Substitutions in a minibinder against a bacterial transcriptional regulatory protein

The target is a bacterial transcriptional regulatory protein: MAKQAGSTTRNVRGSRTGRPIMALLDLLGRRWTLRILWELREEPLTSRALRMACDEASPTVLQARLDDLREAGFVELGEGGGYGLTPLGRDLCETFMPLHRFAERWRK

The starting binder, our first parent sequence, is: NPYDLTPAERREAEDAYLEVRAILPEFPEIGYRATRRKILDLGDRFVDDFERRIREARRAGDLERAQRVKNRMGLFDELILRLLQELFELAAAQ

Modelled complex:
Amino acid sequence: MAKQAGSTTRNVRGSRTGRPIMALLDLLGRRWTLRILWELREEPLTSRALRMACDEASPTVLQARLDDLREAGFVELGEGGGYGLTPLGRDLCETFMPLHRFAERWRK
Amino acid sequence: NPYDLTPAERREAEDAYLEVRAILPEFPEIGYRATRRKILDLGDRFVDDFERRIREARRAGDLERAQRVKNRMGLFDELILRLLQELFELAAAQ
């Protein structure tokens, strides 16, 4: 009797080690994160302008993402009330571009 | 009513808001940033649920149902923005 119903080796999820690459991928995979970073490349934007750029995303979700990006050090809120990329956030965007181009060649 | 909601739909959105608002009294003890984080984390989960229901209605071709859920989400979002402003004003008064 070859029963393989007990192959539930999903315990790796609970063994998070705090590895930076996994934390980064988790953040970048959240809704609107990459879109916000992309929209901020040219100029700082208010949360209202970001909402418009993100297909009028829920302001609750947008604020949550902006807080996530600020805590991670990628986005800052300027004195004029606009959100902008920090130097680290700009570096992240530039670092991501080769992966974006690879994904286009991959077609997925 | 700017969101075109029935009384029951308004109550649903307001009930969700009240769950999030229940966090506000923590402000004196955990401070502005922690309170704001908790409000937004819980708010995010409610919006995710609204948006899932909108997507499900659209996949079923029920555009009227999708719009009704979107209207409820709109009221919820407005109330959360007011809550965040209230929190900011409380913090600014200290």
């Amino acid at each position: 009797m070859a029963k393989q119903a007990g192959s539930t080796t999903r315990n790796v999820r609970g063994s998070r080690t705090g590895r930076p690459i996994m934390a980064l991928l988790d953040l970048l995979g959240r809704r609107w994160t990459l879109r916000i970073l992309w929209e901020l490349r040219e100029e700082p934007l208010t949360s209202r302008a970001l909402r418009m750029a993100c297909d009028e995303a829920s302001p609750t979700v947008l604020q949550a993402r902006l807080d996530d990006l600020r805590e991670a050090g990628f986005v800052e809120l300027g004195e004029g009330g606009g959100y902008g990329l920090t130097p680290l956030g700009r570096d992240l965007c530039e670092t991501f571009m080769p992966l974006h181009r690879f994904a286009e060649r991959w077609r997925k | 009513n700017p969101y075109d909601l029935t009384p029951a739909e308004r109550r649903e959105a307001e009930d969700a808001y009240l769950e999030v608002r229940a966090i506000l009294p923590e402000f004196p003890e955990i401070g502005y940033r922690a309170t704001r984080r908790k409000i937004l984390d819980l708010g995010d989960r409610f919006v995710d649920d609204f948006e899932r229901r909108i997507r499900e209605a659209r996949r079923a071709g029920d555009l009227e149902r999708a719009q009704r859920v979107k209207n409820r989400m709109g009221l919820f979002d407005e109330l959360i923005l007011r809550l965040l402003q209230e929190l900011f004003e409380l913090a600014a008064a200290q």

All structures and all effects of substitutions here are computed predictions, not measurements.

Q: Take P to E at position 7, in the binder's first helix, where the proline makes no lasting contact with the target. What's the binding verdict?

A: Indifferent: no real change is predicted. The glutamate finds no steady partner either, which probably explains why. The parent sequence stays.

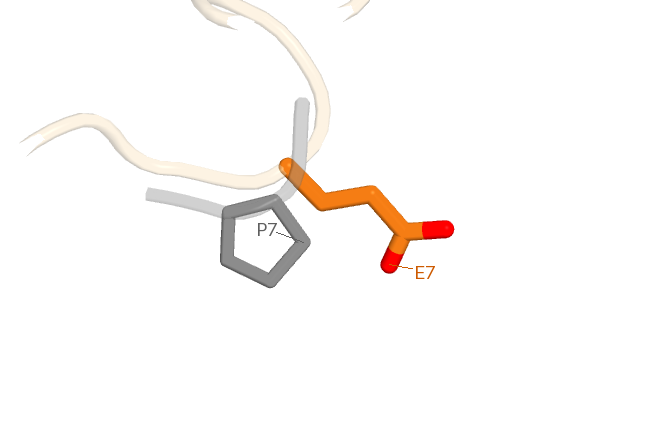
P to E at position 7, with the old side chain gray and the new one orange; target residues, blue in close-ups, are too distant to appear here. Dashes in these pictures mark polar contacts in a single prediction; only those that persist from model to model count as bonds in the text.

Q: R36, in the binder's second helix, hydrogen-bonds to target Q63 and forms a salt bridge with target D67. Does R to K at position 36 reduce affinity?

A: Yes, predicted affinity falls sharply, and the variant cannot be placed reliably on the target. Lysine keeps the positive charge, so charge alone is apparently not enough here. R36 stays.

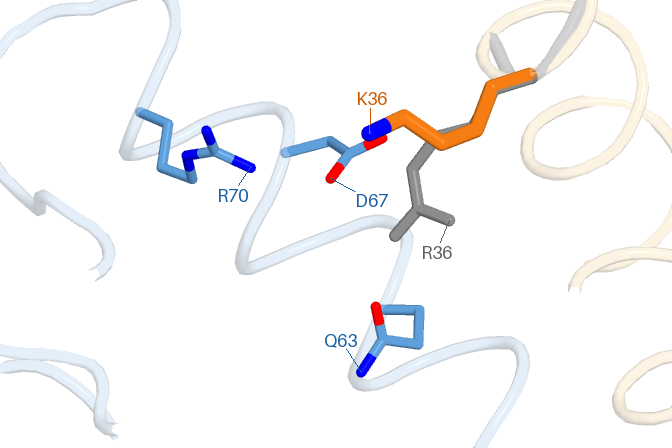
R to K at position 36, overlaid on the parent's pose, with target Q63, D67 and R70.

Q: In the binder's third helix, D77 hydrogen-bonds to target S58 and T60, and both D77 and L81 rest against target P59. Do D to S at position 77 and L to H at position 81 undermine what the parent sequence does well?

A: Yes, they badly undermine predicted binding, leaving no clear bound arrangement. Serine may be too short and histidine too polar, but their effects cannot be separated. Neither is kept.

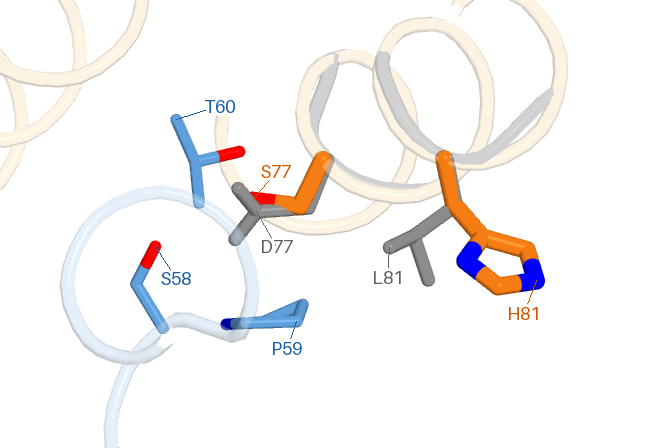
D to S at position 77 and L to H at position 81, overlaid on the parent's pose, with target S58, P59 and T60.

Q: L40, in the binder's second helix, lies against Q63, A64 and D67 on a target helix. After L to F at position 40, does binding go down?

A: Yes, predicted binding goes far down, and the docking becomes uncertain. Phenylalanine is also hydrophobic, but its rigid ring may not fit where two helices meet around a small alanine. L40 stays.

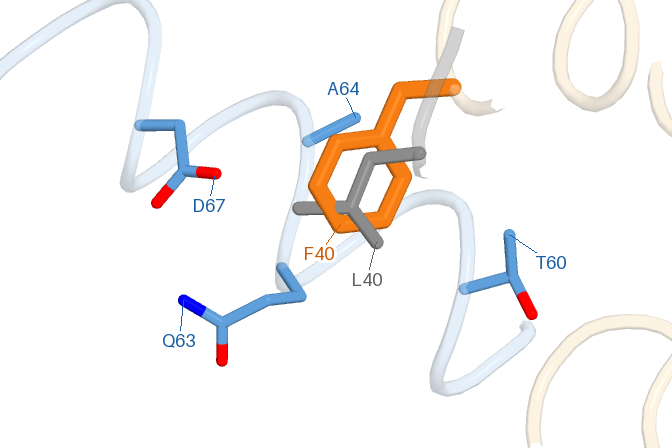
L to F at position 40, with target T60, Q63, A64 and D67.

Q: Return to binder D77 and its hydrogen bonds with target S58 and T60. After D to E at position 77, does the binder hold on more or less avidly?

A: Much less avidly, the prediction says, and it offers no dependable complex. The charge is unchanged, so the extra methylene may carry the carboxylate past the two target hydroxyls. D77 stays.

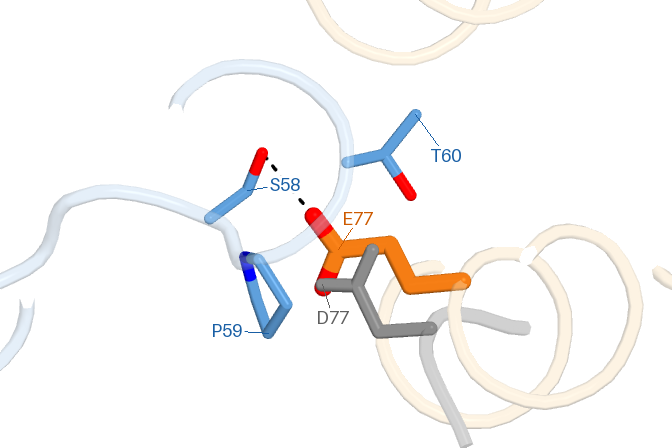
D to E at position 77, with target S58, P59 and T60.

Q: E51, in the binder's second helix, forms a salt bridge with R31 in a target loop. What's the verdict on E to D at position 51?

A: Unfavorable: weaker predicted binding, with the binder's placement in doubt. The shorter aspartate may struggle to reach the arginine, and the parent sequence keeps E51.

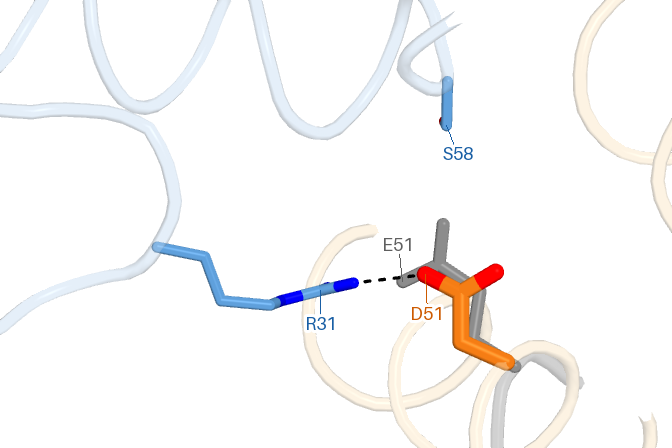
E to D at position 51, with target R31 and S58.

Q: Consider binder L40 again, packed against target Q63, A64 and D67. Does L to S at position 40 reduce affinity?

A: Yes, computed affinity drops steeply, and no convincing complex emerges. A small polar serine probably leaves unfilled the space that leucine occupies. Together with the phenylalanine result, this suggests a need for a closely matched shape. L40 stays.

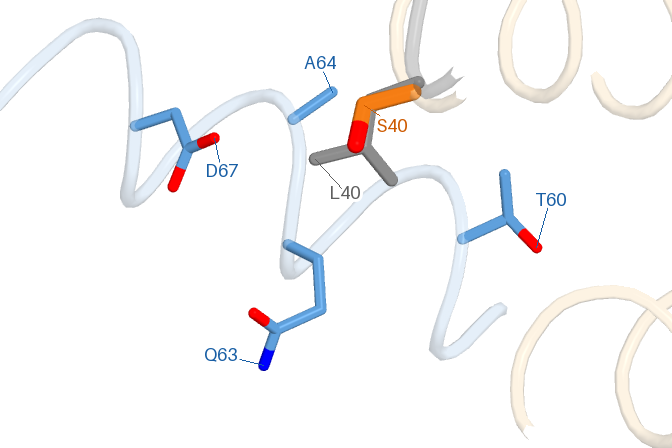
L to S at position 40, overlaid on the parent's pose, with target T60, Q63, A64 and D67.

Q: V47, in the binder's second helix, nestles against target S58, T60 and V61. Does V to A at position 47 undermine that fit?

A: Yes, predicted binding is far weaker, with no settled docking. Alanine lacks valine's two branching methyl groups and presumably covers too little of this patch. V47 stays.

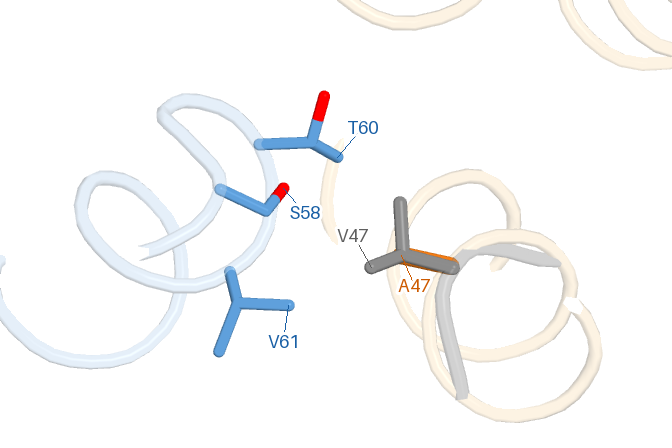
V to A at position 47, overlaid on the parent's pose, with target S58, T60 and V61.

Q: A8, in the binder's first helix, has no regular partner on the target. After A to E at position 8, does binding go down?

A: No, it is predicted to stay level. The glutamate also makes no steady contact, so its charge probably matters little here. The substitution is not carried forward.

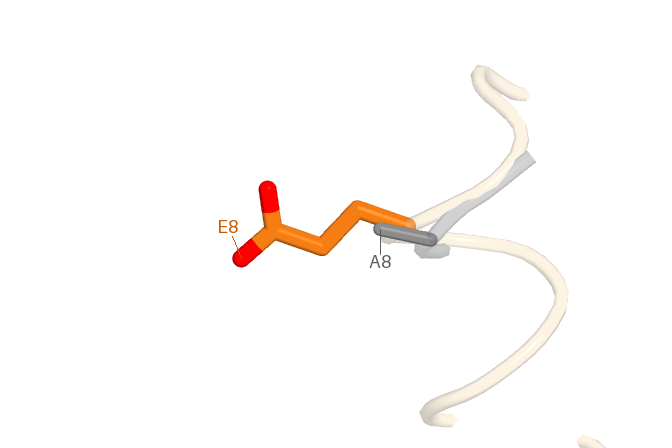
A to E at position 8, with no target residue near enough to draw.

Q: Binder L40 touches target Q63, A64 and D67, while binder D77 hydrogen-bonds to target S58 and T60. With L to Q at position 40 and D to S at position 77, is binding more or less avid?

A: Far less avid in the prediction, which cannot position the binder with confidence. Glutamine puts a polar amide at a packing site, and serine removes a carboxylate. Either or both could be responsible, and neither is kept.

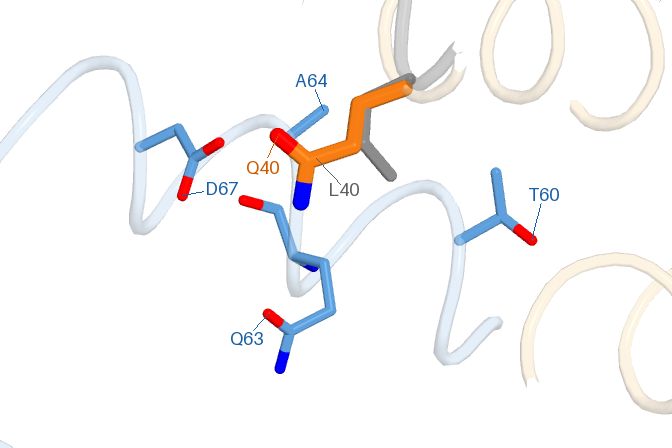
L to Q at position 40, overlaid on the parent's pose, with target T60, Q63, A64 and D67.

Q: I80, in the binder's third helix, leans on target T60. What's the verdict on I to H at position 80?

A: Unfavorable: much weaker predicted binding, and no trustworthy bound structure. A flat, polar imidazole probably meets the threonine less snugly than a branched hydrocarbon does. I80 stays.

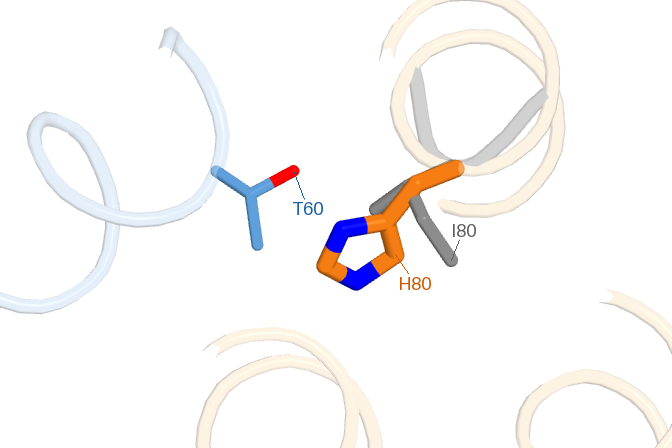
I to H at position 80, overlaid on the parent's pose, with target T60.

Q: Back to binder R36, with its hydrogen bond to target Q63 and salt bridge to target D67. Does R to H at position 36 reduce affinity?

A: No, predicted affinity increases. Yet histidine loses both interactions and only grazes D67, so the contacts explain neither the gain nor why lysine fares so differently. This variant becomes the parent sequence.

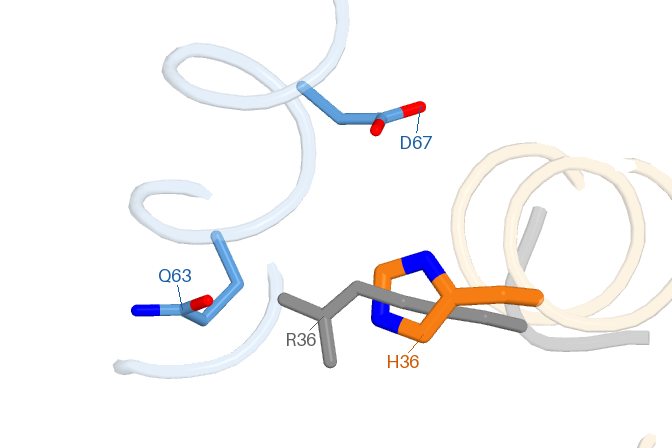
R to H at position 36, with target Q63 and D67.

Q: R55, in the binder's second helix, sits near the likewise positive target R31, and binder D77 bonds to target S58 and T60. Do R to V at position 55 and D to M at position 77 undermine the new parent sequence?

A: Yes, modelled binding suffers greatly, and the docking is unresolved. Valine should ease a repulsion, but methionine cannot reproduce aspartate's hydrogen bonds. That loss may dominate, although neither substitution is tested alone. Both are dropped.

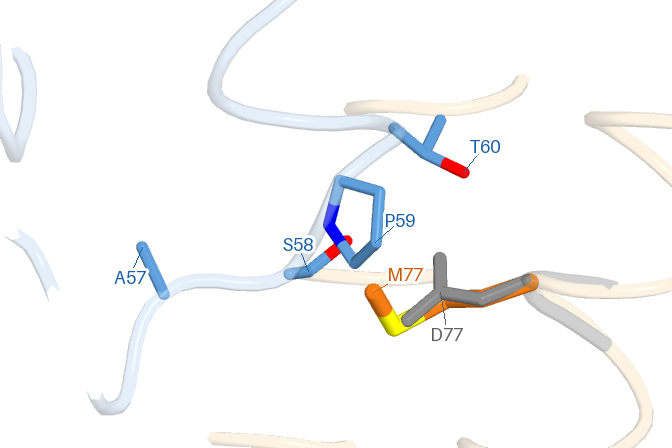
D to M at position 77, overlaid on the parent's pose, with target A57, S58, P59 and T60.

Q: The binder's R58, late in its second helix, has no consistent contact with the target. After R to N at position 58, does binding go down?

A: Yes, predicted binding goes down. Asparagine makes no steady contact either, so the interface gives no explanation, though this residue generally suits helices less well than arginine. R58 stays.

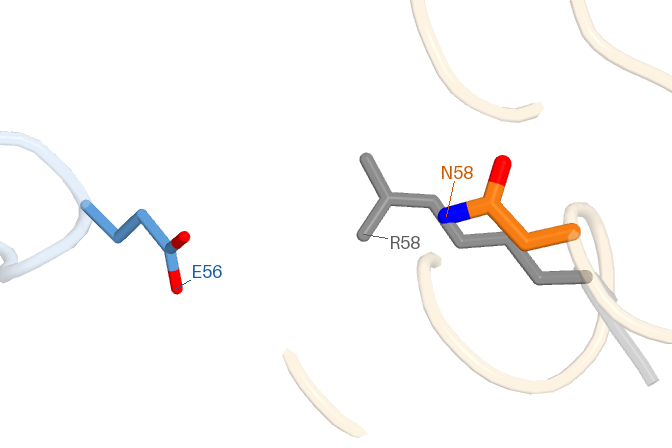
R to N at position 58, with target E56.

Q: Binder L81 rests on the ring of target P59. After L to R at position 81, does the binder hold on more or less avidly?

A: Much less avidly, by prediction, and with no reliable placement. A long, charged side chain is probably a poor partner for the nonpolar face of proline. L81 stays.

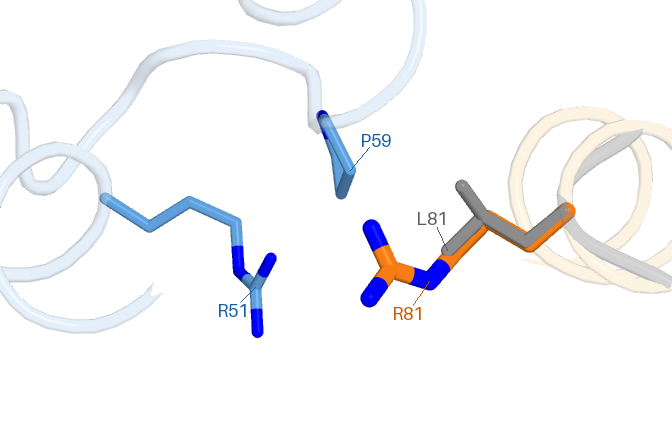
L to R at position 81, overlaid on the parent's pose, with target R51 and P59.

Q: Look again at binder I80, in contact with target T60. What's the verdict on I to Y at position 80?

A: Unfavorable: binding is expected to be far weaker, and the bound geometry is uncertain. Tyrosine and histidine both bring rings bearing polar atoms, which suggests that this spot prefers a compact aliphatic group. I80 stays.

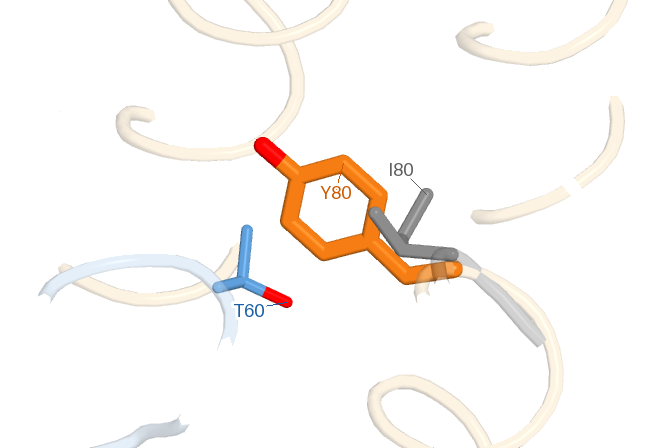
I to Y at position 80, overlaid on the parent's pose, with target T60.

Q: D44, in the binder's second helix, touches target A64 and forms a salt bridge with target R65. Does D to E at position 44 reduce affinity?

A: No, predicted affinity rises greatly. E44 bridges to both target R31 and R65, probably thanks to its longer reach. Elsewhere, binder D48 gains a salt bridge with R31, binder H36 settles against target D67, and binder R55 no longer sits near the like charge of R31. This variant, carrying H36 and E44, becomes the parent sequence.

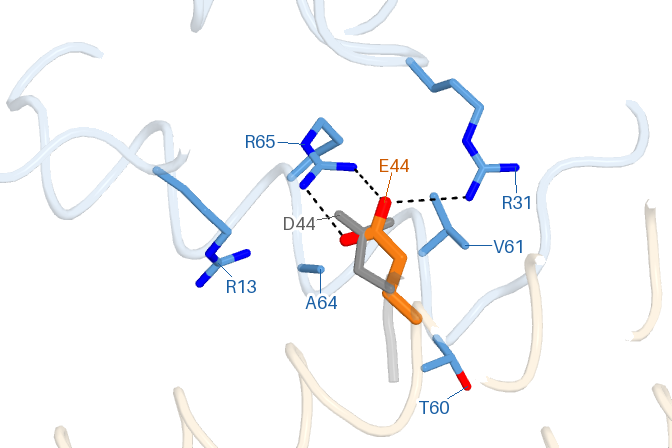
D to E at position 44, with target R13, R31, T60, V61, A64 and R65.

Q: Binder H36 now lies against target D67, and binder L81 against target P59. Do H to R at position 36 and L to M at position 81 undermine what the parent sequence does well?

A: No, they build on it, with stronger predicted binding. R36 still touches D67 and recovers its salt bridge there and its hydrogen bond to target Q63. M81 spreads across target P59, T60 and Q63, perhaps because its flexible, unbranched chain can follow the surface. Binder E44 loses its bridge to target R31. Neither substitution can take the credit alone, and both are kept.

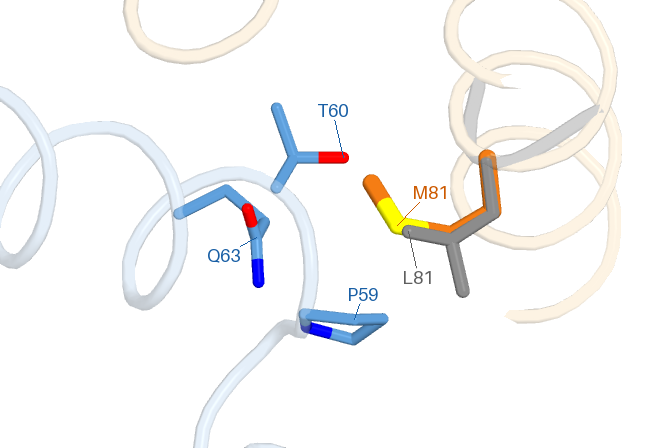
L to M at position 81, with the earlier binder overlaid on the new pose beside target P59, T60 and Q63.

That variant is the best overall, with far stronger predicted binding than the start and a confidently modelled interface. Since position 36 is arginine again, its net changes are D to E at position 44 and L to M at position 81.

Its sequence is: NPYDLTPAERREAEDAYLEVRAILPEFPEIGYRATRRKILDLGERFVDDFERRIREARRAGDLERAQRVKNRMGLFDELIMRLLQELFELAAAQ

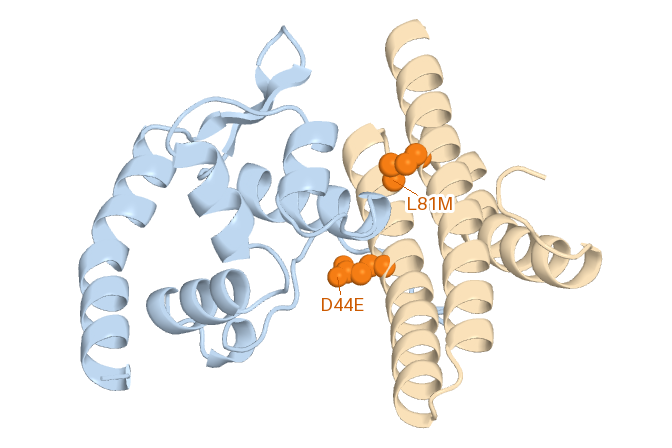
The whole final complex, with the target pale blue, the binder pale orange and the side chains that differ from the start as orange spheres.

So what does this target want? The predictions favor a binder whose second and third helices fit closely around the target stretch from S58 to D68. At the center, they favor medium-sized nonpolar side chains: L40 against target Q63 and A64, V47 against target S58, T60 and V61, I80 against target T60, and methionine or leucine at position 81 over target P59.

Around that core, they favor acids of a particular length: aspartate at binder position 77 for the hydroxyls of target S58 and T60, and glutamate at positions 44 and 51 for target R65 and R31. Binder R36 and R37 complement target D67 and D68. Histidine also serves at position 36, and outranks arginine in the only direct comparison.

The predictions argue against rings at binder positions 40 and 80, smaller side chains at 40, 47 and 51, arginine at 81 and asparagine at 58. They also warn against assuming that the same charge means the same fit: lysine at 36 and glutamate at 77 both preserve charge, and both sharply weaken predicted binding.